Scientist: The target is a sulfotransferase family protein from Sphingomonadaceae. Its site combines helices and loops, with aromatic side chains set among lysines, arginines and histidines.

The target sequence is: MILSFSRRFAFIAIPKTAGHALRTALRPLLAPNDWEQCTLFDRRYFPVAPLAAIGHGHLSYRDVQPFLLPSQWDAMTSFAVVRSPFDRFLSFARFAWRKGDAMERDPLGTMKRALKDDRGHILLRPQHEFVCDDDGRIRTSLLLRHENLAADMARLSAALGAPLAPLEPVNVSPENQGATLDAELADMIRARYARDFALFGYDPDAAP

The starting design, a helical minibinder of 73 residues, is: MDFRKDLKDLLEEMAKEDPSVRKDFEEIIEILENANEDMQLDLLEQVDEAQDKGYTPKEIILDLYSLVKILNQ

Structure prediction before any mutation:
């Protein structure tokens, strides 16, 4: 997460939705008293001990809300990058089995086991859990789409009143690296992420 | 899938590739065995990204060593 008090914005970094590219574009705007939580190579923590102790940069709205006044959050331009639950899950699967041959030998079986064995791992956590309050309302003023990120970065730049550094290509995921969905796996993803499909307006019938 | 084992195995491969960070690796693993699973999974993703960006085993292990020392305060 980034909380810029100087620029009055909040970035929620949802896993597998281009968080590194966004951080690289936003960092030039940050003043010394702005907060970023990003651990490896950047070694930035929120100056709030319970939040720093989480030990990762994928803080949710619900994680930070107890440490902010509601008026402080509502006065910020708040945003996150969202992604098709299908493509986000495929991005996870390519990462999780990047070693060995499980995704070449049995991609469907491997991915189905990942969804069945899910213990609430942060990379599999539904996107709405990062941006919603306890009533299930979206607490960001903007949503950027991984599928339209260049145009959505222009909307963000306008909303911030500031130019943004160009996006780094390091978070570009090649589509369909031998990973495919069958009808069963697509149904499992629809069931697991049903609320993400509905809340963020992704078509559950547009499986890749 | 056991992400705690995956992070340990990845860092061990790096320490074998560059023996100069072997002691740093051993201290990292001792600290990380008590870290929560979400933290270990986030670190695994960041180490994997750093490898894809061409960071060396030495650069990754030394940065991670500094990180776990800060978190263990």
């Amino acid at each position: 997460m980034i909380l810029s008090f100087s620029r009055r914005f909040a970035f929620i970094a949802i896993p597998k939705t281009a968080g590194h590219a966004l951080r690289t574009a936003l960092r030039p705007l940050l003043a010394p008293n702005d907060w970023e939580q990003c651990t490896l190579f950047d070694r930035r923590y929120f100056p709030v001990a319970p939040l720093a102790a989480i030990g990762h940069g994928h803080l949710s709205y619900r994680d930070v809300q107890p440490f902010l006044l509601p008026s402080q959050w509502d006065a910020m331009t708040s945003f996150a990058v969202v992604r098709s639950p299908f493509d986000r899950f495929l991005s996870f699967a390519r990462f999780a089995w990047r070693k060995g041959d499980a995704m070449e030998r049995d991609p469907l079986g491997t991915m189905k086991r990942a969804l069945k064995d899910d213990r609430g791992h942060i990379l599999l956590r539904p996107q709405h859990e990062f941006v919603c309050d306890d009533d299930g309302r979206i607490r960001t003023s903007l949503l950027l789409r991984h599928e339209n990120l260049a145009a959505d970065m222009a909307r963000l730049s306008a909303a911030l009143g500031a130019p943004l550094a160009p996006l780094e290509p390091v978070n570009v995921s090649p589509e369909n690296q031998g990973a495919t969905l069958d009808a069963e796996l697509a149904d499992m993803i629809r069931a697991r992420y049903a609320r993400d499909f509905a809340l963020f307006g992704y078509d559950p019938d547009a499986a890749p | 899938m056991d992400f705690r084992k995956d992070l340990k195995d990845l860092l061990e491969e790096m320490a074998k590739e560059d023996p100069s960070v072997r002691k740093d690796f051993e201290e990292i693993i001792e600290i990380l065995e008590n870290a929560n699973e979400d933290m270990q999974l986030d670190l695994l993703e960041q180490v994997d990204e750093a490898q894809d960006k061409g960071y060396t085993p030495k650069e990754i292990i030394l940065d991670l060593y500094s990180l776990v020392k800060i978190l263990n305060q």

Colleague: Every structure and binding effect we discuss is predicted, and none is measured. The binder meets the site mainly through helices 3 and 4. Each round mutates the incumbent, the best design so far, and is compared with it.

Scientist: What does Q46L, in helix 3, do?

Colleague: It is predicted to impair binding, so the start remains the incumbent. Binder Q46 hydrogen-bonds to the target's T39 and L40 backbone. Leucine's side chain cannot do that, which may explain why the variant has no reliable placement.

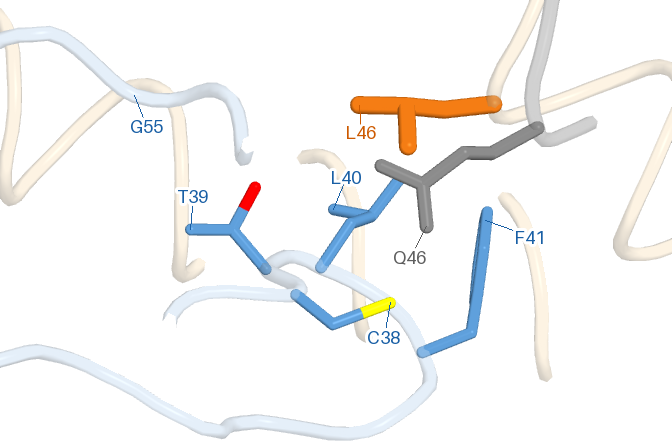
Q46L near target T39, L40 and F41, with the old side chain gray, the new one orange and target residues blue. In every panel, a dashed line is a polar contact in that particular model; some don't hold up in repeat predictions, and the text doesn't count them.

Scientist: What about D38A, D42L and E49I together, all in helix 3?

Colleague: That variant is a poorer predicted binder and is dropped. Binder D38 forms a salt bridge with target R125, D42 hydrogen-bonds to target H58, and E49 rests against target H20. The new pose is uncertain. Losing polar partners probably matters, but no single mutation can be blamed.

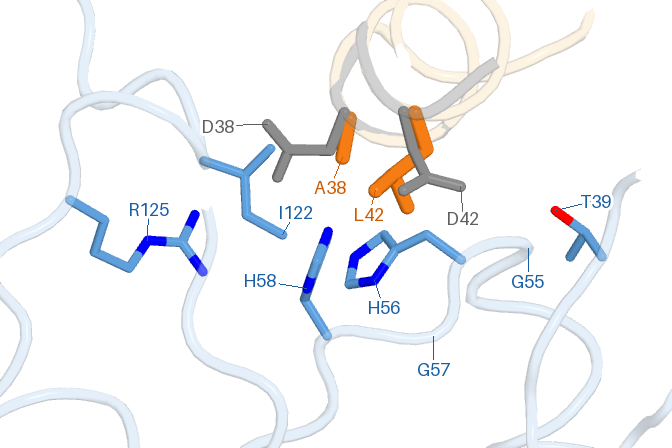
D38A and D42L, laid onto the earlier design's pose, near target H56, H58, I122 and R125.

Scientist: And L10E in helix 1, with I70F in helix 4?

Colleague: This is a far better predicted binder and becomes the incumbent. Binder L10 only grazes target R98 and K99, whereas glutamate forms salt bridges with them. Binder I70 hardly reaches target Y45, whereas phenylalanine lies against it. Binder A50 loses contact with target F41. Complementary charge and aromatic packing are both plausible gains, and this round cannot separate them.

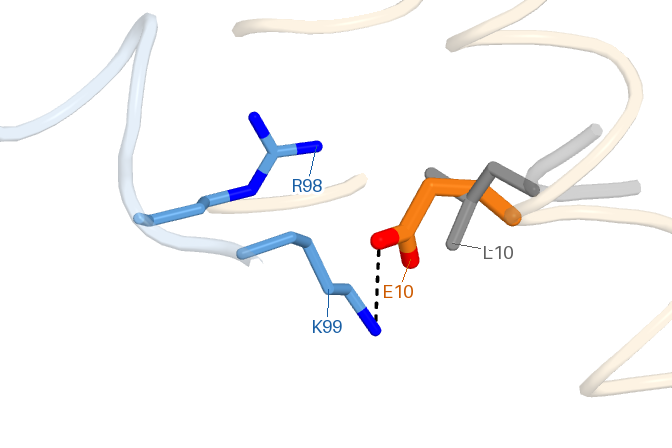
L10E beside target R98 and K99.

Scientist: How do D24E, D48E and F70I fare?

Colleague: They are predicted to be very damaging and are not kept. Binder D24, in helix 2, has no lasting target contact. D48, in helix 3, touches target F95 and pairs with target R98, while F70 meets target Y45. The variant cannot be placed confidently. A longer acid at 48 may fit badly, and losing the ring at 70 may cost packing.

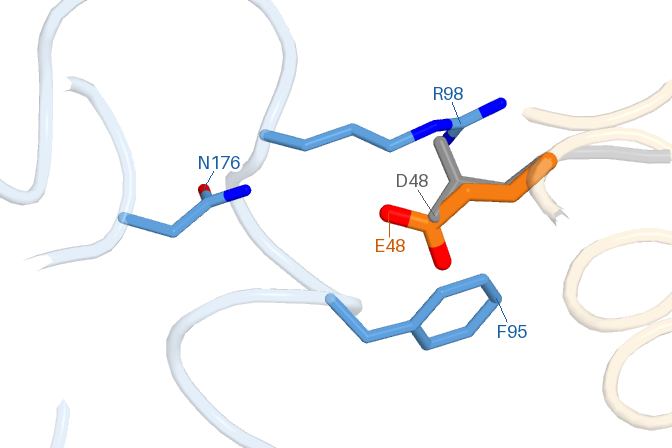
D48E with target F95, R98 and N176.

Scientist: What happens with M39Q alone, in helix 3?

Colleague: The design is expected to be a weaker binder, so the incumbent stands. Methionine and glutamine both sit against target G55, and binder F3 and A50 even gain contacts with target A96 and F41, respectively. The contacts don't explain the decline.

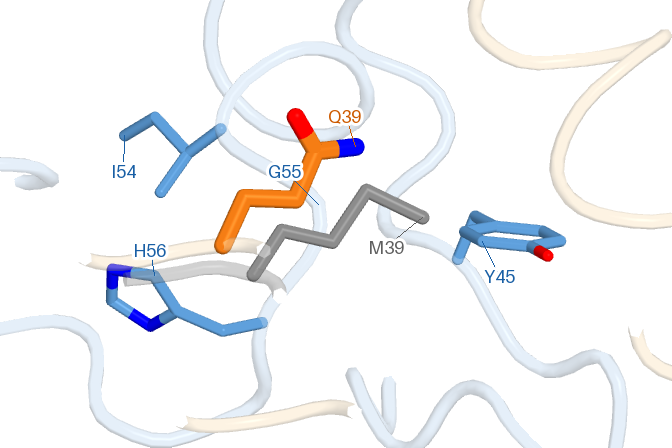
M39Q near target I54, G55 and H56.

Scientist: Suppose N36Y, in the loop before helix 3, comes with F70I?

Colleague: The pair is predicted to be very harmful and is discarded. Binder N36 only brushes target I54, while F70 leans on target Y45, and the variant's pose is unresolved. F70I again accompanies a large loss, which suggests the ring matters, though the bulky tyrosine could also contribute.

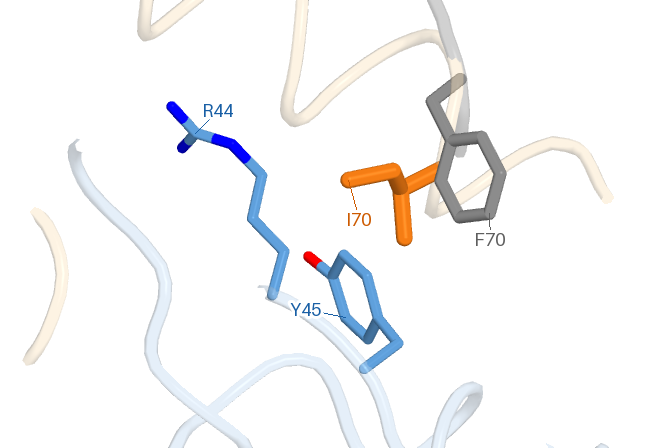
F70I, laid onto the earlier design's pose, near target R44 and Y45.

Scientist: What about N72F, near the end of helix 4?

Colleague: It gives a poorer predicted binder, leaving the incumbent in place. Neither side chain holds a contact with the target. Elsewhere, binder E37, A50 and L71 gain contacts with target H121, F41 and G55, respectively, so the interface offers no clear reason.

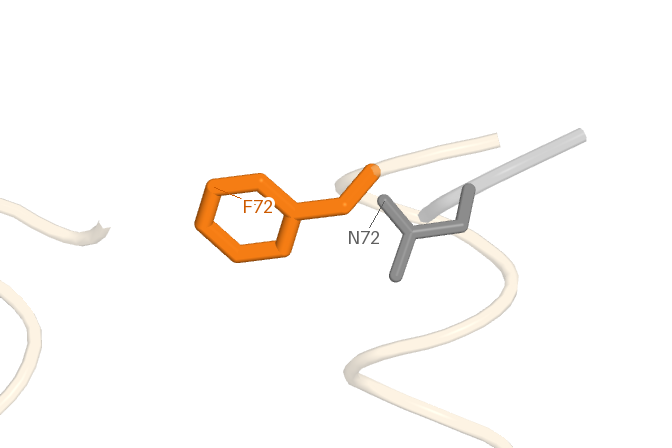
N72F, with no target residue close enough to be drawn.

Scientist: And L44V, in the middle of helix 3?

Colleague: That is predicted to impair binding greatly, so leucine stays. Leucine spans target F95 and R98, while valine reaches only F95. Helix 1 contacts also shift: binder F3 trades target H121 for A96, and binder D6 gains a salt bridge with target R98. Valine is shorter and less suited to helices, and either property could underlie the loss.

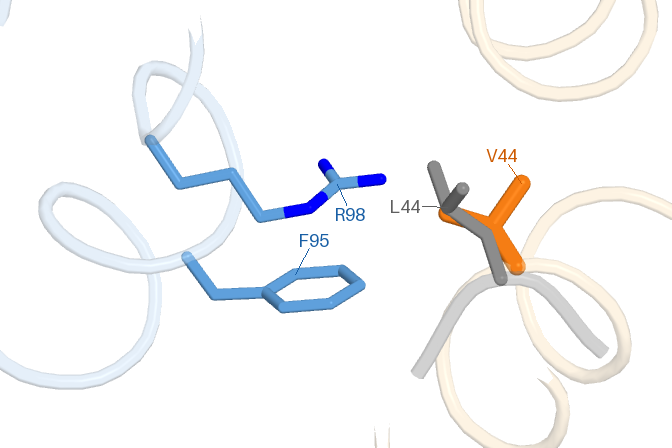
L44V beside target F95 and R98.

Scientist: What comes of D38N with I60E and L64Y, the latter two in helix 4?

Colleague: The result is expected to be a much weaker binder and is set aside. In the incumbent, D38 pairs with target R125, I60 skims target F41, and L64 nestles against target L40. The variant has no dependable pose. Neutralizing the aspartate, or putting charge and bulk beside a hydrophobic patch, could each be responsible.

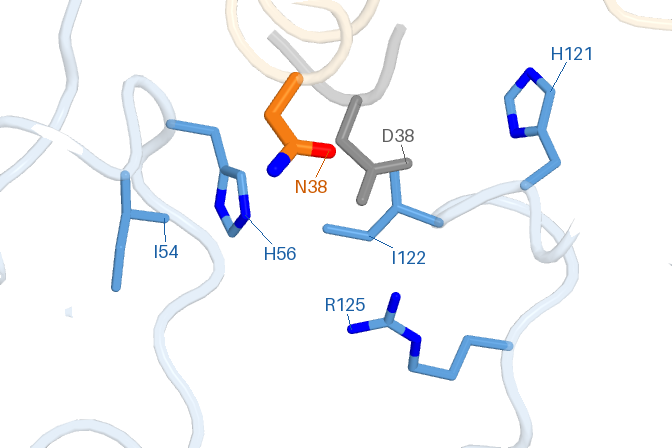
D38N near target H121, I122 and R125.

Scientist: How about K16N, in the binder's helix 1, with M39Q and D48E?

Colleague: Together they are predicted to be highly damaging, and the incumbent holds. Binder K16 makes no persistent contact, M39 touches target G55, and D48 engages target F95 and R98. The replacements' contacts are uncertain. D48E recurs in a large loss, hinting that the acid's length matters, but it is not isolated.

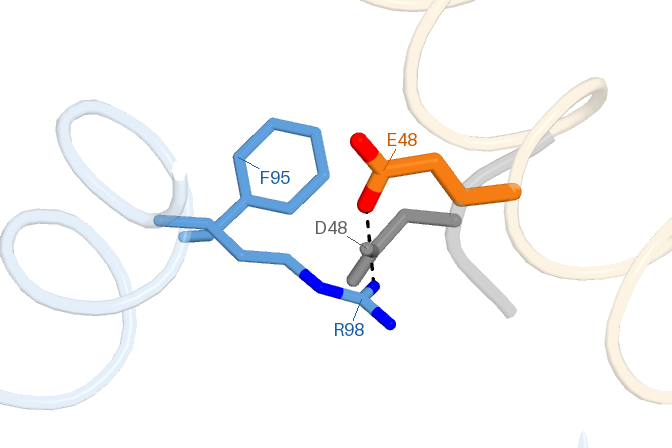
D48E beside target F95 and R98.

Scientist: And D38S with D48Q?

Colleague: This is a far poorer predicted binder, so both aspartates stay. They form salt bridges with target R125 and R98, respectively, which neutral side chains cannot replace. With no trustworthy pose for the variant, lost charge pairing is a reasonable inference.

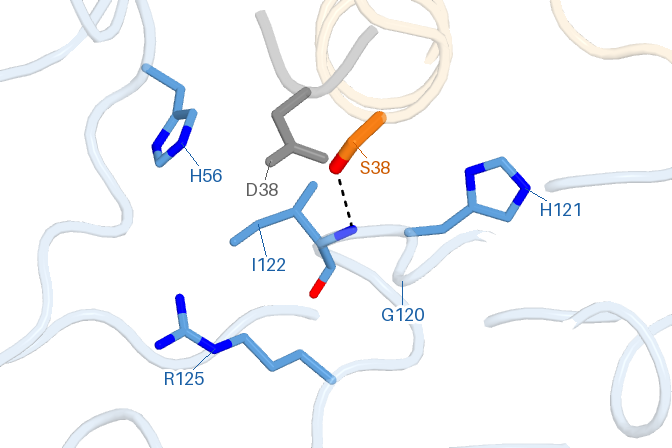
D38S near target H56, I122 and R125.

Scientist: What about F3P in helix 1, with M39Q and Q40L in helix 3?

Colleague: The combination is predicted to improve binding greatly and becomes the incumbent. Binder Q39 keeps methionine's contact with target G55 and adds hydrogen bonds to the backbone of target A53 and I54. Proline gives up phenylalanine's contact with target H121, which binder E37 now touches. Position 40 has no stable target contact before or after. Binder E10 loses its salt bridge with target K99, and L44 its contact with target F95.

M39Q alone is predicted to be harmful in the previous incumbent, where those hydrogen bonds are absent. Its companions may help it reach the backbone, but the credit belongs to the set.

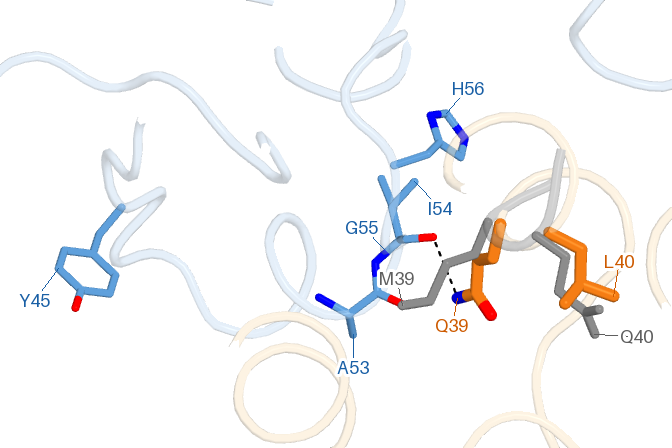
M39Q and Q40L with target A53, I54 and G55.

Scientist: What does E37Q do, at the start of helix 3?

Colleague: It is predicted to be tolerated, with essentially no change, so the incumbent keeps glutamate. Either side chain rests on target H121, suggesting that this contact needs no charge. Binder L44 regains target F95 and binder K53 pairs with target E168, without evident benefit.

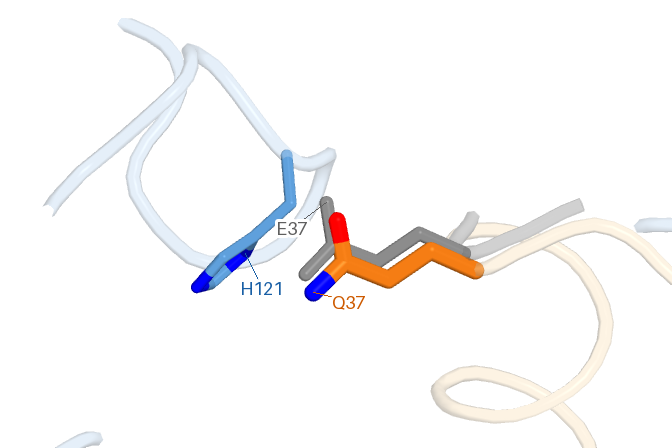
E37Q beside target H121.

Scientist: How do Q46N, the loop mutation Y55I, and D63L in helix 4 fare?

Colleague: They are predicted to be strongly harmful and are dropped. Binder Q46 hydrogen-bonds to the backbone of target C38 and L40, while the shorter asparagine bonds to target H20 and T39 instead. Isoleucine at 55 preserves contact with target F41. Leucine at 63 still touches target L40, but loses aspartate's salt bridge with target R43 and its hydrogen bonds to that loop. Losing this polar network is a plausible cause, although the mutations are not separated.

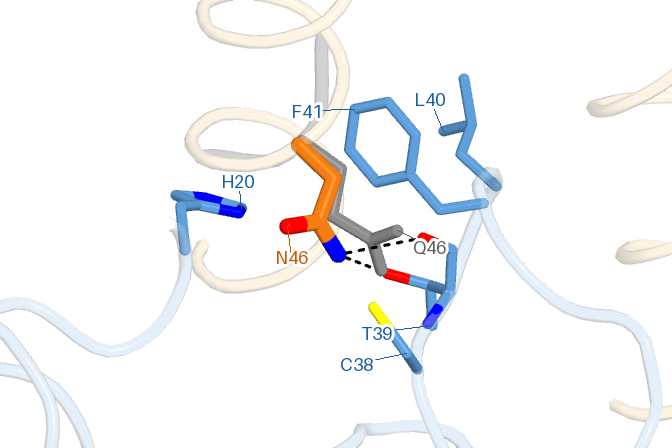
Q46N among target H20, C38, T39, L40 and F41.

Scientist: And N72F on the present incumbent?

Colleague: Here it is predicted to be advantageous, and it is carried forward. Again, neither asparagine nor phenylalanine engages the target steadily. Binder L44 regains target F95, but that also happens with E37Q without benefit, so the contacts leave the gain unexplained. The effect may be indirect and appears to depend on the surrounding sequence.

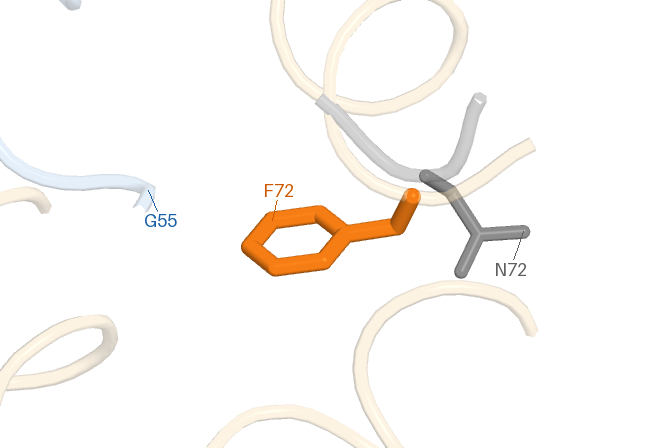
N72F with target G55.

Scientist: Which design is best overall?

Colleague: The one carrying F3P, L10E, M39Q, Q40L, I70F and N72F. It is a far better predicted binder than the start, with a confidently modelled interface.

Its sequence is: MDPRKDLKDELEEMAKEDPSVRKDFEEIIEILENANEDQLLDLLEQVDEAQDKGYTPKEIILDLYSLVKFLFQ

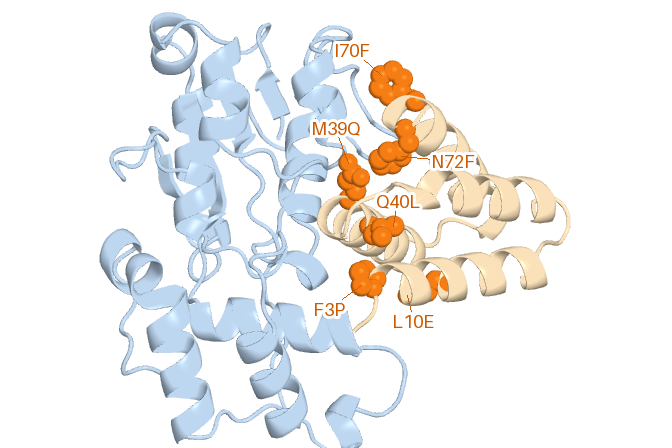
The whole final complex, with the target pale blue, the binder pale orange and side chains that differ from the start as orange spheres.

Scientist: So what does this target want from a binder?

Colleague: The predictions favor acids facing its basic residues: binder D38 at target R125, E10 and D48 at target R98, D63 at target R43, and E45, never varied here, at target K16. They also favor hydrogen bonds to its loops, from binder D42, Q46 and, alongside P3 and L40, Q39. For packing, they favor leucine at 44 against target F95 and R98, leucine at 64 against target L40, and probably an aromatic ring at 70 against target Y45.

The clearest things to avoid are valine at 44 and leucine at 46. Neutralizing the interface aspartates or lengthening D48 also looks unfavorable, though that evidence comes from combined mutations. M39Q and N72F need judging in context, because each appears in both a poorer and a better predicted binder.